# Editing a minibinder against a bacterial STAS domain

The target was a bacterial STAS domain-containing protein, of which this sequence may be a single domain. Its binding site was a surface of helices and loops, mixing hydrophobic and polar side chains.

Target sequence: MEETRGLKIVVETESLPKHCVRVYLKGQLTWTSIKQFQMEINRLFASGYHTYEIDLSELTYLDSSGLAAFIPIHEKSREVSGSMKITNPRRLIRQIFVSAHLDCVLDIGPDKGV

Starting binder, 83 residues: QYMGLKGMIRLYDRGLLPLMNDELKRMMDRIKAEFEAFMRKVEGGELSEEEADRQFEEIEDKFRDLAERFDRQLLEAAAAAAQ

Co-folded model of the target and the binder:
């Protein structure tokens, strides 16, 4: 399977309650792909989704710009009476969040596991 | 627009960038001040589109330098903790 250098975003709504969405991030979330991510999130908010489960099971890397992109989503979801949860990060990805002290601010579920 | 820099400033203002040494903090303080001054000019209609692009490019270059250095520190810390 060829390595994804950029970011692929997969959106799932059909198996979830109204106003809820699961977003899968695949590949790398960095300053070069953050605009793509923001545009998709903005579209989802505009469509009435306010509760977000962001699955990171296939995310292989993020930089500081990618980390920072979660803050506006967290804040806006709360403003519209929803929430954001990060799920299934790989160990390295979770440690990137922890090293930036974002594990105390964001709702980050258990690691994908060993 | 300006997503990466705005997000980084938010993290910094909240004290959520613990790996920043004094040099990086001084760089960020300068970048933040420059960006805030730039945004006031943009919001005040003081800049043409060309002028705004040029001024932001200068700020963005400084931000890229800071982010690159911070990203190396962040990845090293995370990788060590993940071992």
């Amino acid at each position: 399977m060829e390595e994804t250098r950029g970011l692929k975003i997969v959106v799932e709504t059909e198996s979830l309650p109204k106003h809820c969405v699961r977003v899968y991030l695949k590949g790398q979330l960095t300053w070069t792909s953050i605009k793509q991510f923001q545009m998709e999130i903005n579209r989802l908010f505009a469509s009435g989704y306010h509760t977000y489960e962001i699955d990171l099971s296939e995310l292989t890397y993020l930089d500081s710009s990618g980390l920072a992109a979660f803050i506006p989503i967290h804040e806006k979801s709360r403003e519209v009476s929803g929430s954001m949860k990060i799920t299934n990060p790989r160990r390295l990805i979770r440690q990137i969040f922890v090293s930036a002290h974002l594990d105390c601010v964001l709702d980050i579920g258990p690691d994908k596991g060993v | 627009q300006y997503m990466g820099l705005k997000g980084m400033i938010r993290l910094y203002d909240r004290g959520l960038l613990p790996l920043m040494n004094d040099e990086l903090k001084r760089m960020m303080d300068r970048i933040k001040a420059e960006f805030e001054a730039f945004m006031r000019k943009v919001e005040g209609g003081e800049l043409s589109e060309e002028e705004a692009d040029r001024q932001f490019e200068e700020i963005e270059d400084k931000f890229r330098d800071l982010a690159e250095r911070f990203d190396r520190q962040l990845l090293e810390a995370a990788a060590a903790a993940a071992q």

At the start, the binder's first helix laid Leu11 against target Ala68, Ile71 and Leu102, while Arg10 and Arg14 paired with target Glu75. Its third helix ran from target Trp31 past Ser64 to Arg91 and Gln95.

Nothing was measured: all structures and binding effects are computational predictions. Each mutant was built on and compared with the best design so far, the template, and its edits were carried forward only if it did better. Edits always refer to binder residues.

## 1. Gly4Ala + Ala78Val

Tighter binding was computed for Gly4Ala + Ala78Val, which became the template. Gly4 had only grazed target Ile34, whereas alanine rested on target Ser65. Val78 met target Gln95 and Ile96 as alanine had, with more hydrophobic bulk. A steadier first helix or fuller packing may have outweighed the contacts lost elsewhere.

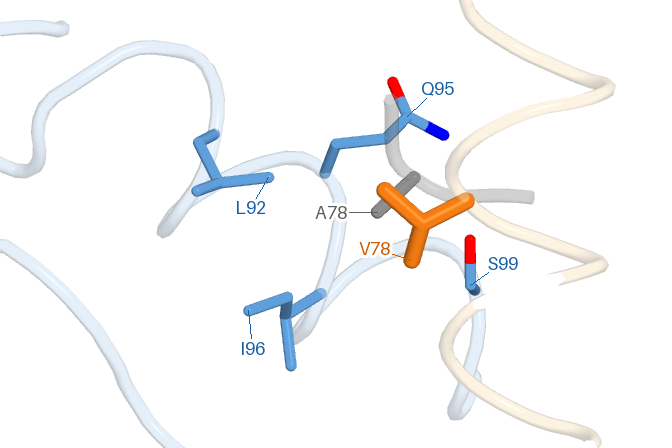
Ala78Val near target Leu92, Gln95, Ile96 and Ser99, with the old side chain gray, the new one orange and target residues blue. Dashes in these pictures mark polar contacts in a single prediction; the discussion ignores those that don't recur across predictions.

## 2. Arg10Tyr + Pro18Leu + Leu74Asp

Arg10Tyr + Pro18Leu + Leu74Asp was predicted to weaken binding greatly. No reliable pose emerged, so only the old contacts offered clues. Arg10 had formed a salt bridge with target Glu75, while Pro18 and Leu74 had touched target His101 and Ser99, respectively. Removing the bridge and burying a carboxylate were both plausible costs.

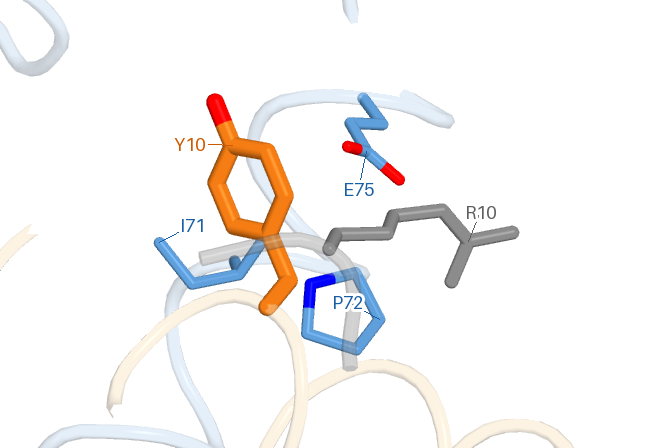
Arg10Tyr with target Ile71, Pro72 and Glu75.

## 3. Arg64Leu + Phe70His

Following Arg64Leu + Phe70His, the binder was expected to bind far less tightly, and it could not be placed with confidence. In the template, Arg64 lay against target Trp31 and Phe70 against target Ser64. The smaller, more polar histidine may have replaced phenylalanine poorly, though either edit could have been responsible.

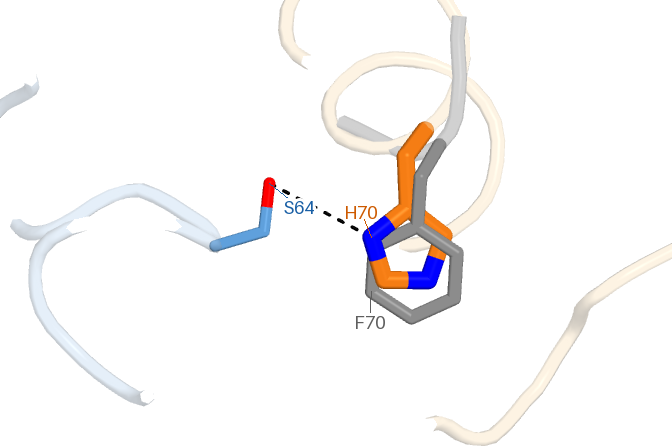
Phe70His beside target Ser64.

## 4. Ala67Ser + Leu74Val

Applied to the template, Ala67Ser + Leu74Val disfavored predicted binding. Position 67 only skimmed target Ser64 and Ser65 with either residue. Position 74 exchanged target Ser99 for Ile96, and binder Ala81 lost target Gln95. Valine's shorter reach may have changed how the helix sat.

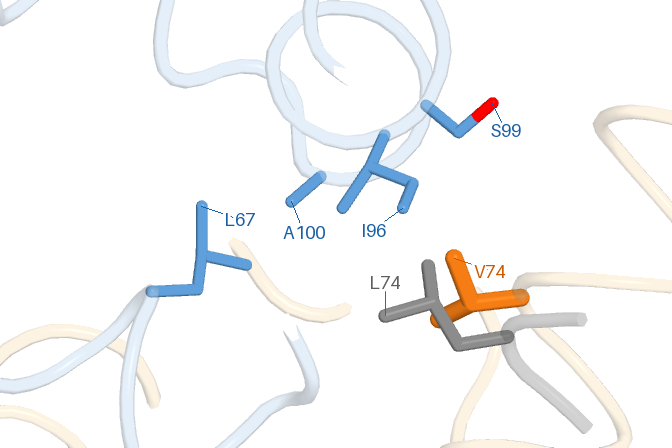
Leu74Val among target Leu67, Ile96, Ser99 and Ala100.

## 5. Leu74Lys + Ala81Met

For Leu74Lys + Ala81Met, modelled affinity declined sharply, leaving no trustworthy pose. Leu74 had contacted target Ser99, and Ala81 target Gln95. Mutants carrying either charge at position 74 had now fared badly, suggesting that its largely hydrophobic surroundings tolerated neither.

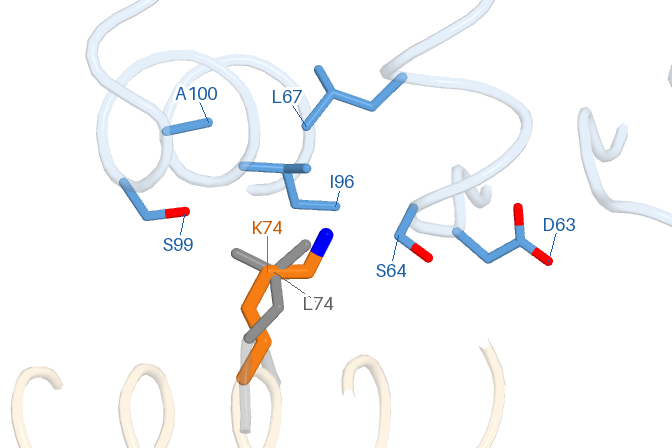
Leu74Lys with target Asp63, Ser64, Leu67, Ile96, Ser99 and Ala100.

## 6. Ala4Pro + Arg10Glu

The computed verdict on Ala4Pro + Arg10Glu was reduced binding. Position 4 shifted from target Ser65 to Ile34, and binder Leu75 lost target Tyr61. Glu10 replaced the salt bridge with a negative charge beside target Glu75, so repulsion was a likely contributor.

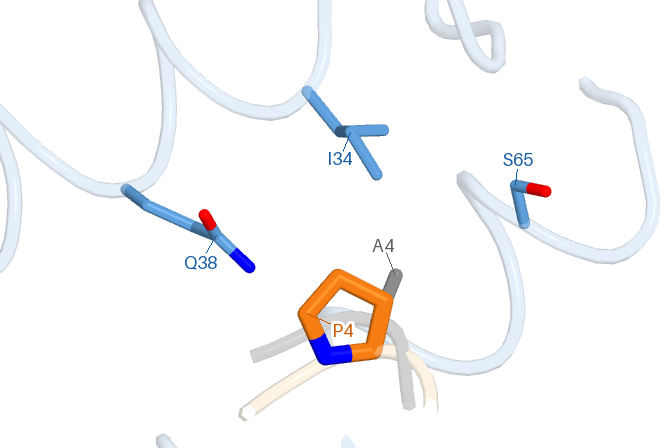
Ala4Pro near target Ile34, Gln38 and Ser65.

## 7. Glu60Asp + Arg64His

For Glu60Asp + Arg64His, the computation gave tighter binding, and both edits joined the template. Both positions leaned on target Trp31 before and after, while binder Pro18 regained target Ala100. Histidine's ring may have suited the indole better than a flexible arginine, but the contacts did not settle the cause.

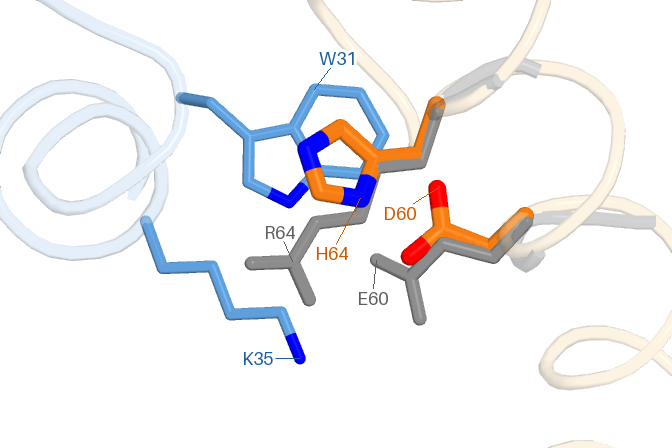
Arg64His and Glu60Asp with target Trp31 and Lys35.

## 8. Leu75Lys + Val78Leu

Leu75Lys + Val78Leu was predicted to weaken binding. Lysine gave up most of leucine's contact with target Tyr61. Leu78 reached target Leu92 as well as Gln95 and Ile96, but binder Ala81 lost target Gln95 and binder Met3 lost target Ile73. The extra reach apparently did not repay the lost packing.

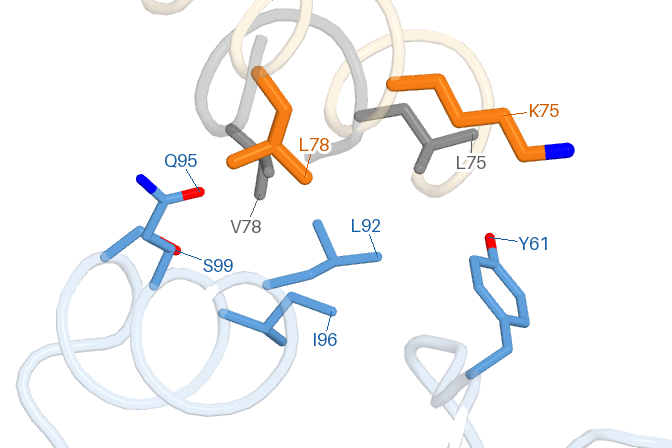
Val78Leu and Leu75Lys with target Tyr61, Leu92, Gln95, Ile96 and Ser99.

## 9. Arg14Leu + Leu75Met + Ala82Leu

After Arg14Leu + Leu75Met + Ala82Leu, the binder was expected to bind more tightly, and it became the template. Met75 kept target Tyr61 and added Ile96. Ala82 had by now no stable contact, whereas Leu82 lay against target Arg91 and Gln95, with a backbone hydrogen bond to Arg91. Leu14 made no lasting contact, but Arg14 had already become marginal, so probably little was sacrificed.

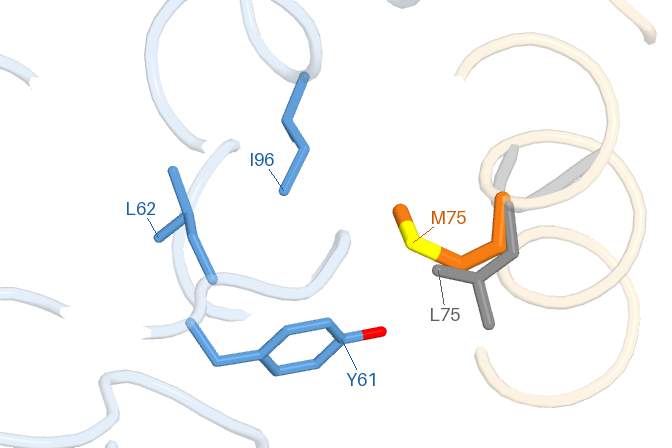
Leu75Met near target Tyr61, Leu62 and Ile96.

## 10. Ala4Gly + His64Arg + Val78Ala

On this template, Ala4Gly + His64Arg + Val78Ala strongly disfavored predicted binding. All three restored starting residues. Gly4 merely brushed target Ser65, and binder Leu82 lost its hydrogen bond to target Arg91. Positions 64 and 78 kept their partners. The result supported the earlier edits as a group without separating them.

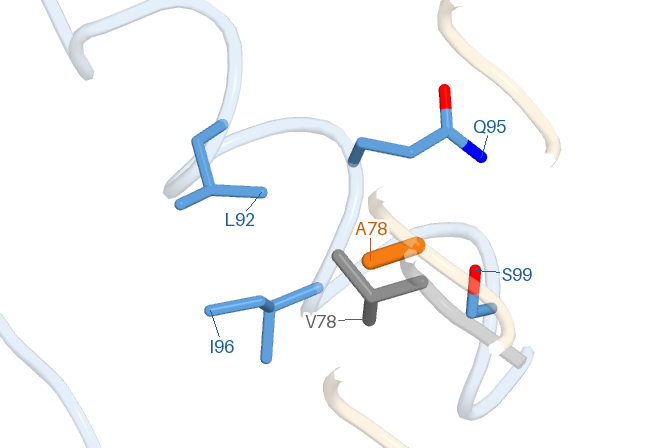
Val78Ala with target Leu92, Gln95, Ile96 and Ser99.

## 11. Phe70Ser + Leu82Tyr

For Phe70Ser + Leu82Tyr, computed affinity fell steeply. Ser70 scarcely reached target Ser64, where the phenyl ring had rested, and binder Ala4 lost target Ser65. Tyr82 gained packing and a hydrogen bond with target Leu92 but dropped the bond to Arg91. As in mutant 3, losing Phe70 was a plausible cause.

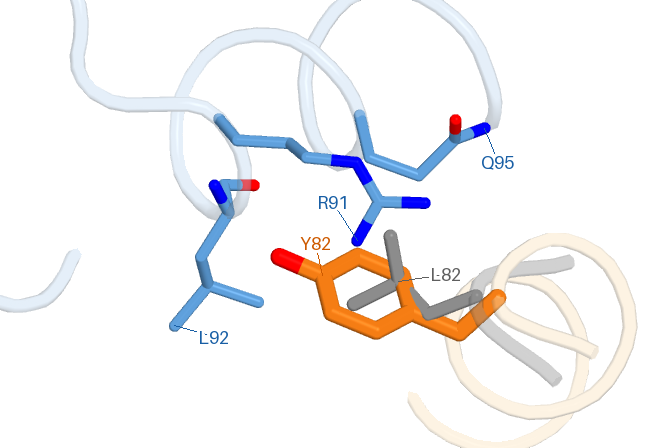
Leu82Tyr beside target Arg91, Leu92 and Gln95.

## 12. Arg10Glu + His64Arg

The prediction for Arg10Glu + His64Arg was reduced binding. Glu10 still touched target Ile71 and Glu75, and Arg64 still touched target Trp31. With that packing preserved, the switch from attraction to repulsion at target Glu75 was the readiest explanation, although removing His64 may have contributed.

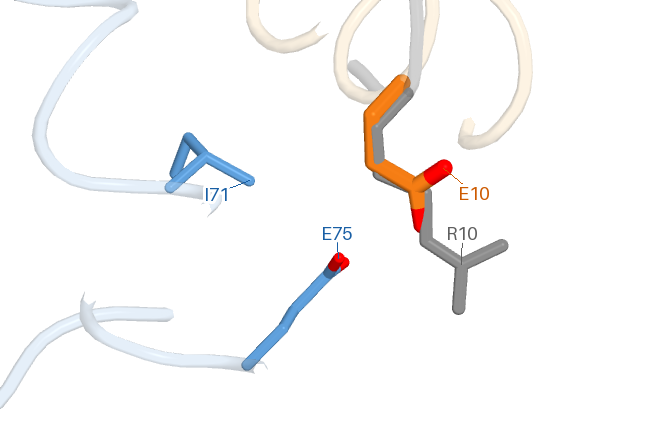
Arg10Glu with target Ile71 and Glu75.

## 13. Met28Leu + Asp65Glu

Computed binding for Met28Leu + Asp65Glu was tighter, and the template took on both edits. Neither position, in the second and third helices respectively, held a steady target contact before or after, so the interface did not explain the gain. Better internal packing or glutamate's greater helix propensity might have steadied the binder.

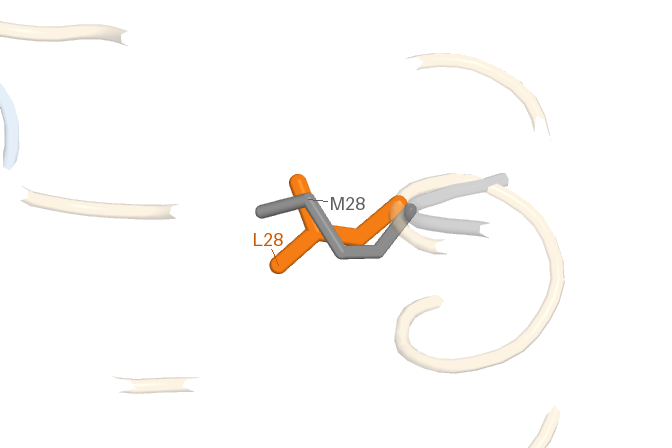
Met28Leu, with no target residue near enough to draw.

## 14. Gln1Ser + Leu16Tyr + Leu19Asp

Gln1Ser + Leu16Tyr + Leu19Asp was predicted to weaken binding. These loop positions had been peripheral, yet Ser1 now hydrogen-bonded to target Gln38, Asp19 did so to target His101, and Tyr16 met target Val105. Meanwhile, binder Tyr2 lost its backbone bond to target Gln38 and binder Met3 lost target Ile73, which may have mattered more.

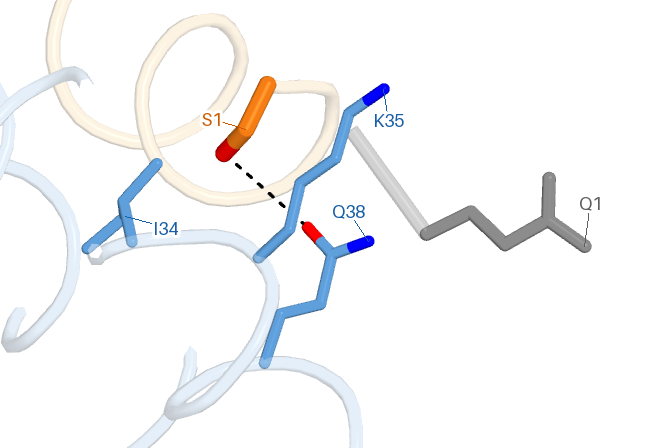
Gln1Ser near target Ile34, Lys35 and Gln38, with the old binder laid onto the new pose.

## 15. Gln1His + Arg10Gln

With Gln1His + Arg10Gln, the binder was expected to bind much less tightly. His1 found target Trp31 and Ile34, hydrogen-bonding to the former, while binder Tyr2 lost its bond to target Gln38. Neutral Gln10 kept target Ile71 but not the salt bridge, hinting that avoiding repulsion was not enough there.

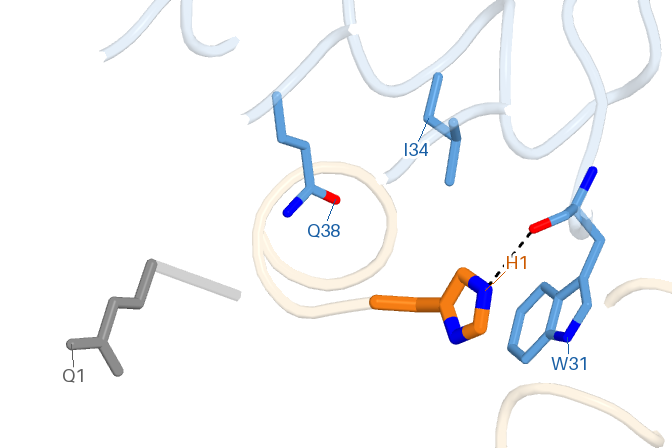
Gln1His near target Trp31, Ile34 and Gln38, with the old binder superimposed on the new pose.

## 16. Ala4Val + Leu82Phe

Introduced into the template, Ala4Val + Leu82Phe disfavored modelled binding. Val4 kept target Ser65 and added Ile34 and a backbone bond to Gln38, while Phe82 added target Leu92. However, binder positions 2 and 82 lost their backbone bonds to target Gln38 and Arg91. The added bulk may have nudged both ends out of place.

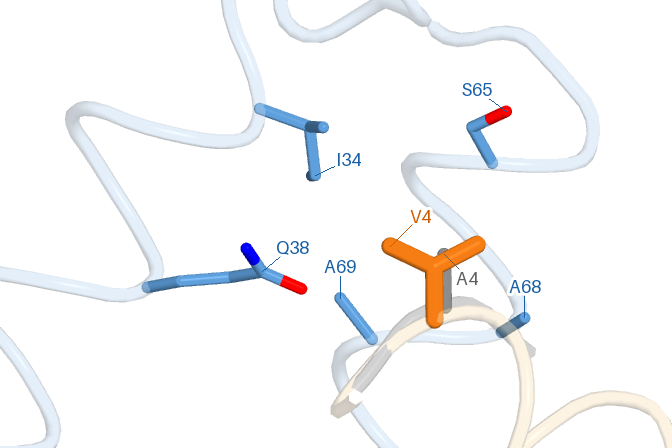
Ala4Val among target Ile34, Gln38, Ser65, Ala68 and Ala69.

## 17. Leu74Gln + Ala81Glu

For Leu74Gln + Ala81Glu, predicted affinity dropped a long way. Gln74 traded leucine's packing against target Ser99 and Ala100 for a hydrogen bond to the backbone of target Ile96. Glu81 added one to target Gln95. These bonds probably failed to repay the cost of stripping water from polar groups.

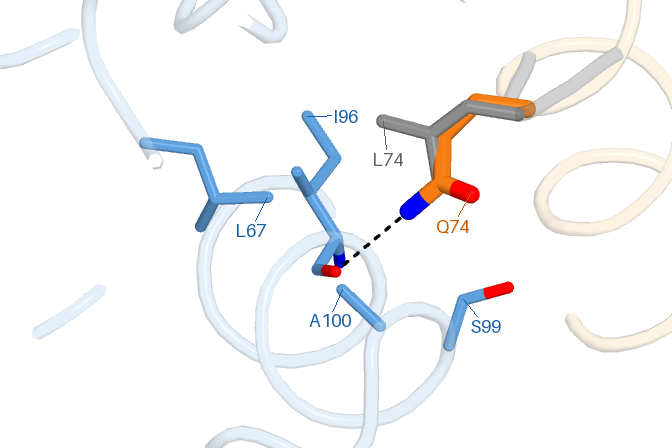
Leu74Gln with target Leu67, Ile96, Ser99 and Ala100.

## 18. Met3Leu + Phe63Pro

The computed verdict on Met3Leu + Phe63Pro was greatly reduced binding. Met3 had nestled among target Phe37, Gln38, Ala69, Pro72 and Ile73, of which branched leucine retained only Gln38. Pro63 lost phenylalanine's contact with target Trp31 and may also have distorted the third helix.

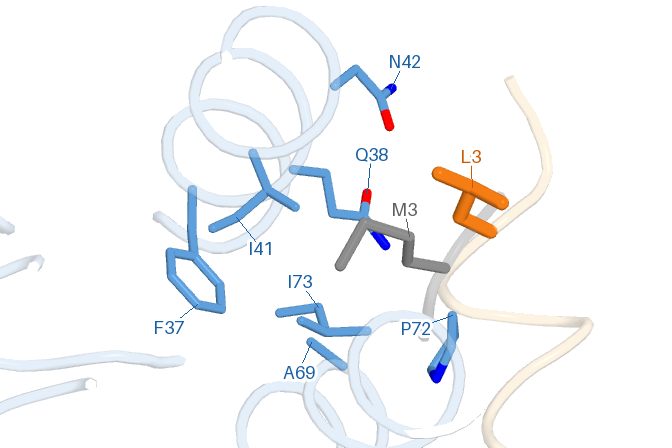
Met3Leu among target Phe37, Gln38, Ile41, Asn42, Ala69, Pro72 and Ile73.

## 19. Pro18Gln + Phe70Ala

For Pro18Gln + Phe70Ala, the computation gave far weaker binding. Gln18 kept target His101, but Ala70 no longer reached target Ser64, and binder Tyr2 and Met3 both let go of target Gln38. A new hydrogen bond from binder Tyr12 to target Ser64 did not rescue it, and suspicion again fell on the missing phenyl ring.

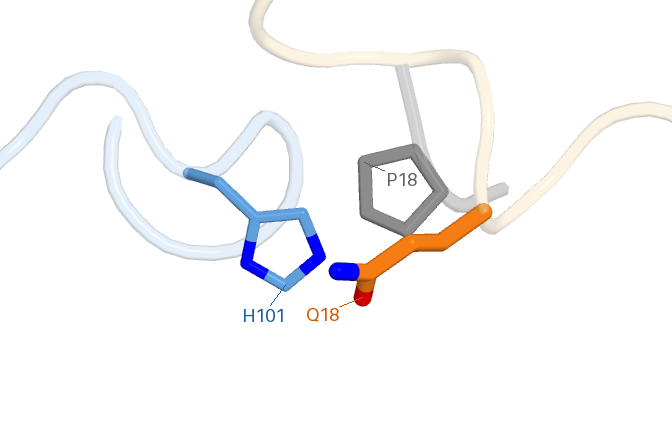
Pro18Gln beside target His101.

## The final design

Mutant 13 was the best overall, predicted to bind far better than the start. It carried Gly4Ala + Arg14Leu + Met28Leu + Glu60Asp + Arg64His + Asp65Glu + Leu75Met + Ala78Val + Ala82Leu.

Final sequence: QYMALKGMIRLYDLGLLPLMNDELKRMLDRIKAEFEAFMRKVEGGELSEEEADRQFEEIDDKFHELAERFDRQLMEAVAAALQ

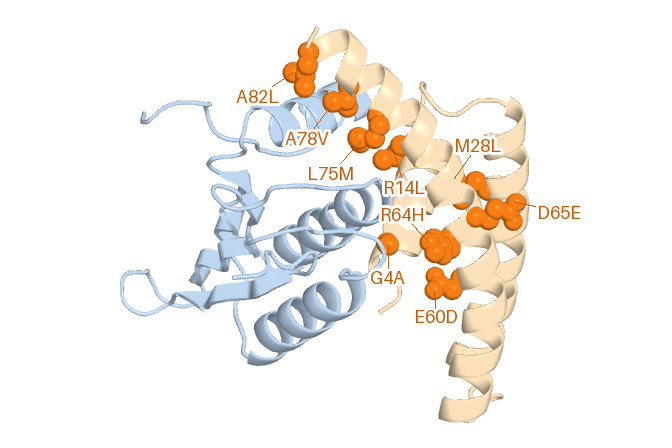
The final complex, with the target pale blue, the binder pale orange and side chains that differ from the start as orange spheres.

## What this target wants

Because edits always came in groups, preferences at single positions remained inferences. On the binder's first helix, the predictions favored flexible Met3 among target Phe37, Pro72 and Ile73, small Ala4 against target Ser65, and positive Arg10 opposite target Glu75. Leu11, never varied, covered target Ile71 and Leu102.

On the third helix, they favored Asp60, Phe63 and His64 around target Trp31, and a hydrophobic aromatic ring at position 70 over target Ser64, which also hydrogen-bonded to the binder's unedited Asp71. Beyond these, they preferred medium-sized hydrophobic side chains: Leu74 at target Ser99 and Ala100, Met75 at target Tyr61 and Ile96, Val78 at target Gln95 and Ile96, and Leu82 at target Arg91 and Gln95.

The predictions argued against replacing binder Arg10 or Phe70, putting polar or charged residues at 74, lysine at 75 or proline at 63, and adding bulk at 4 or aromatic rings at 82. New side-chain hydrogen bonds repeatedly appeared in mutants predicted to bind more weakly, so the models favored preserving the hydrophobic fit, the salt bridge and the backbone bonds to target Gln38 and Arg91.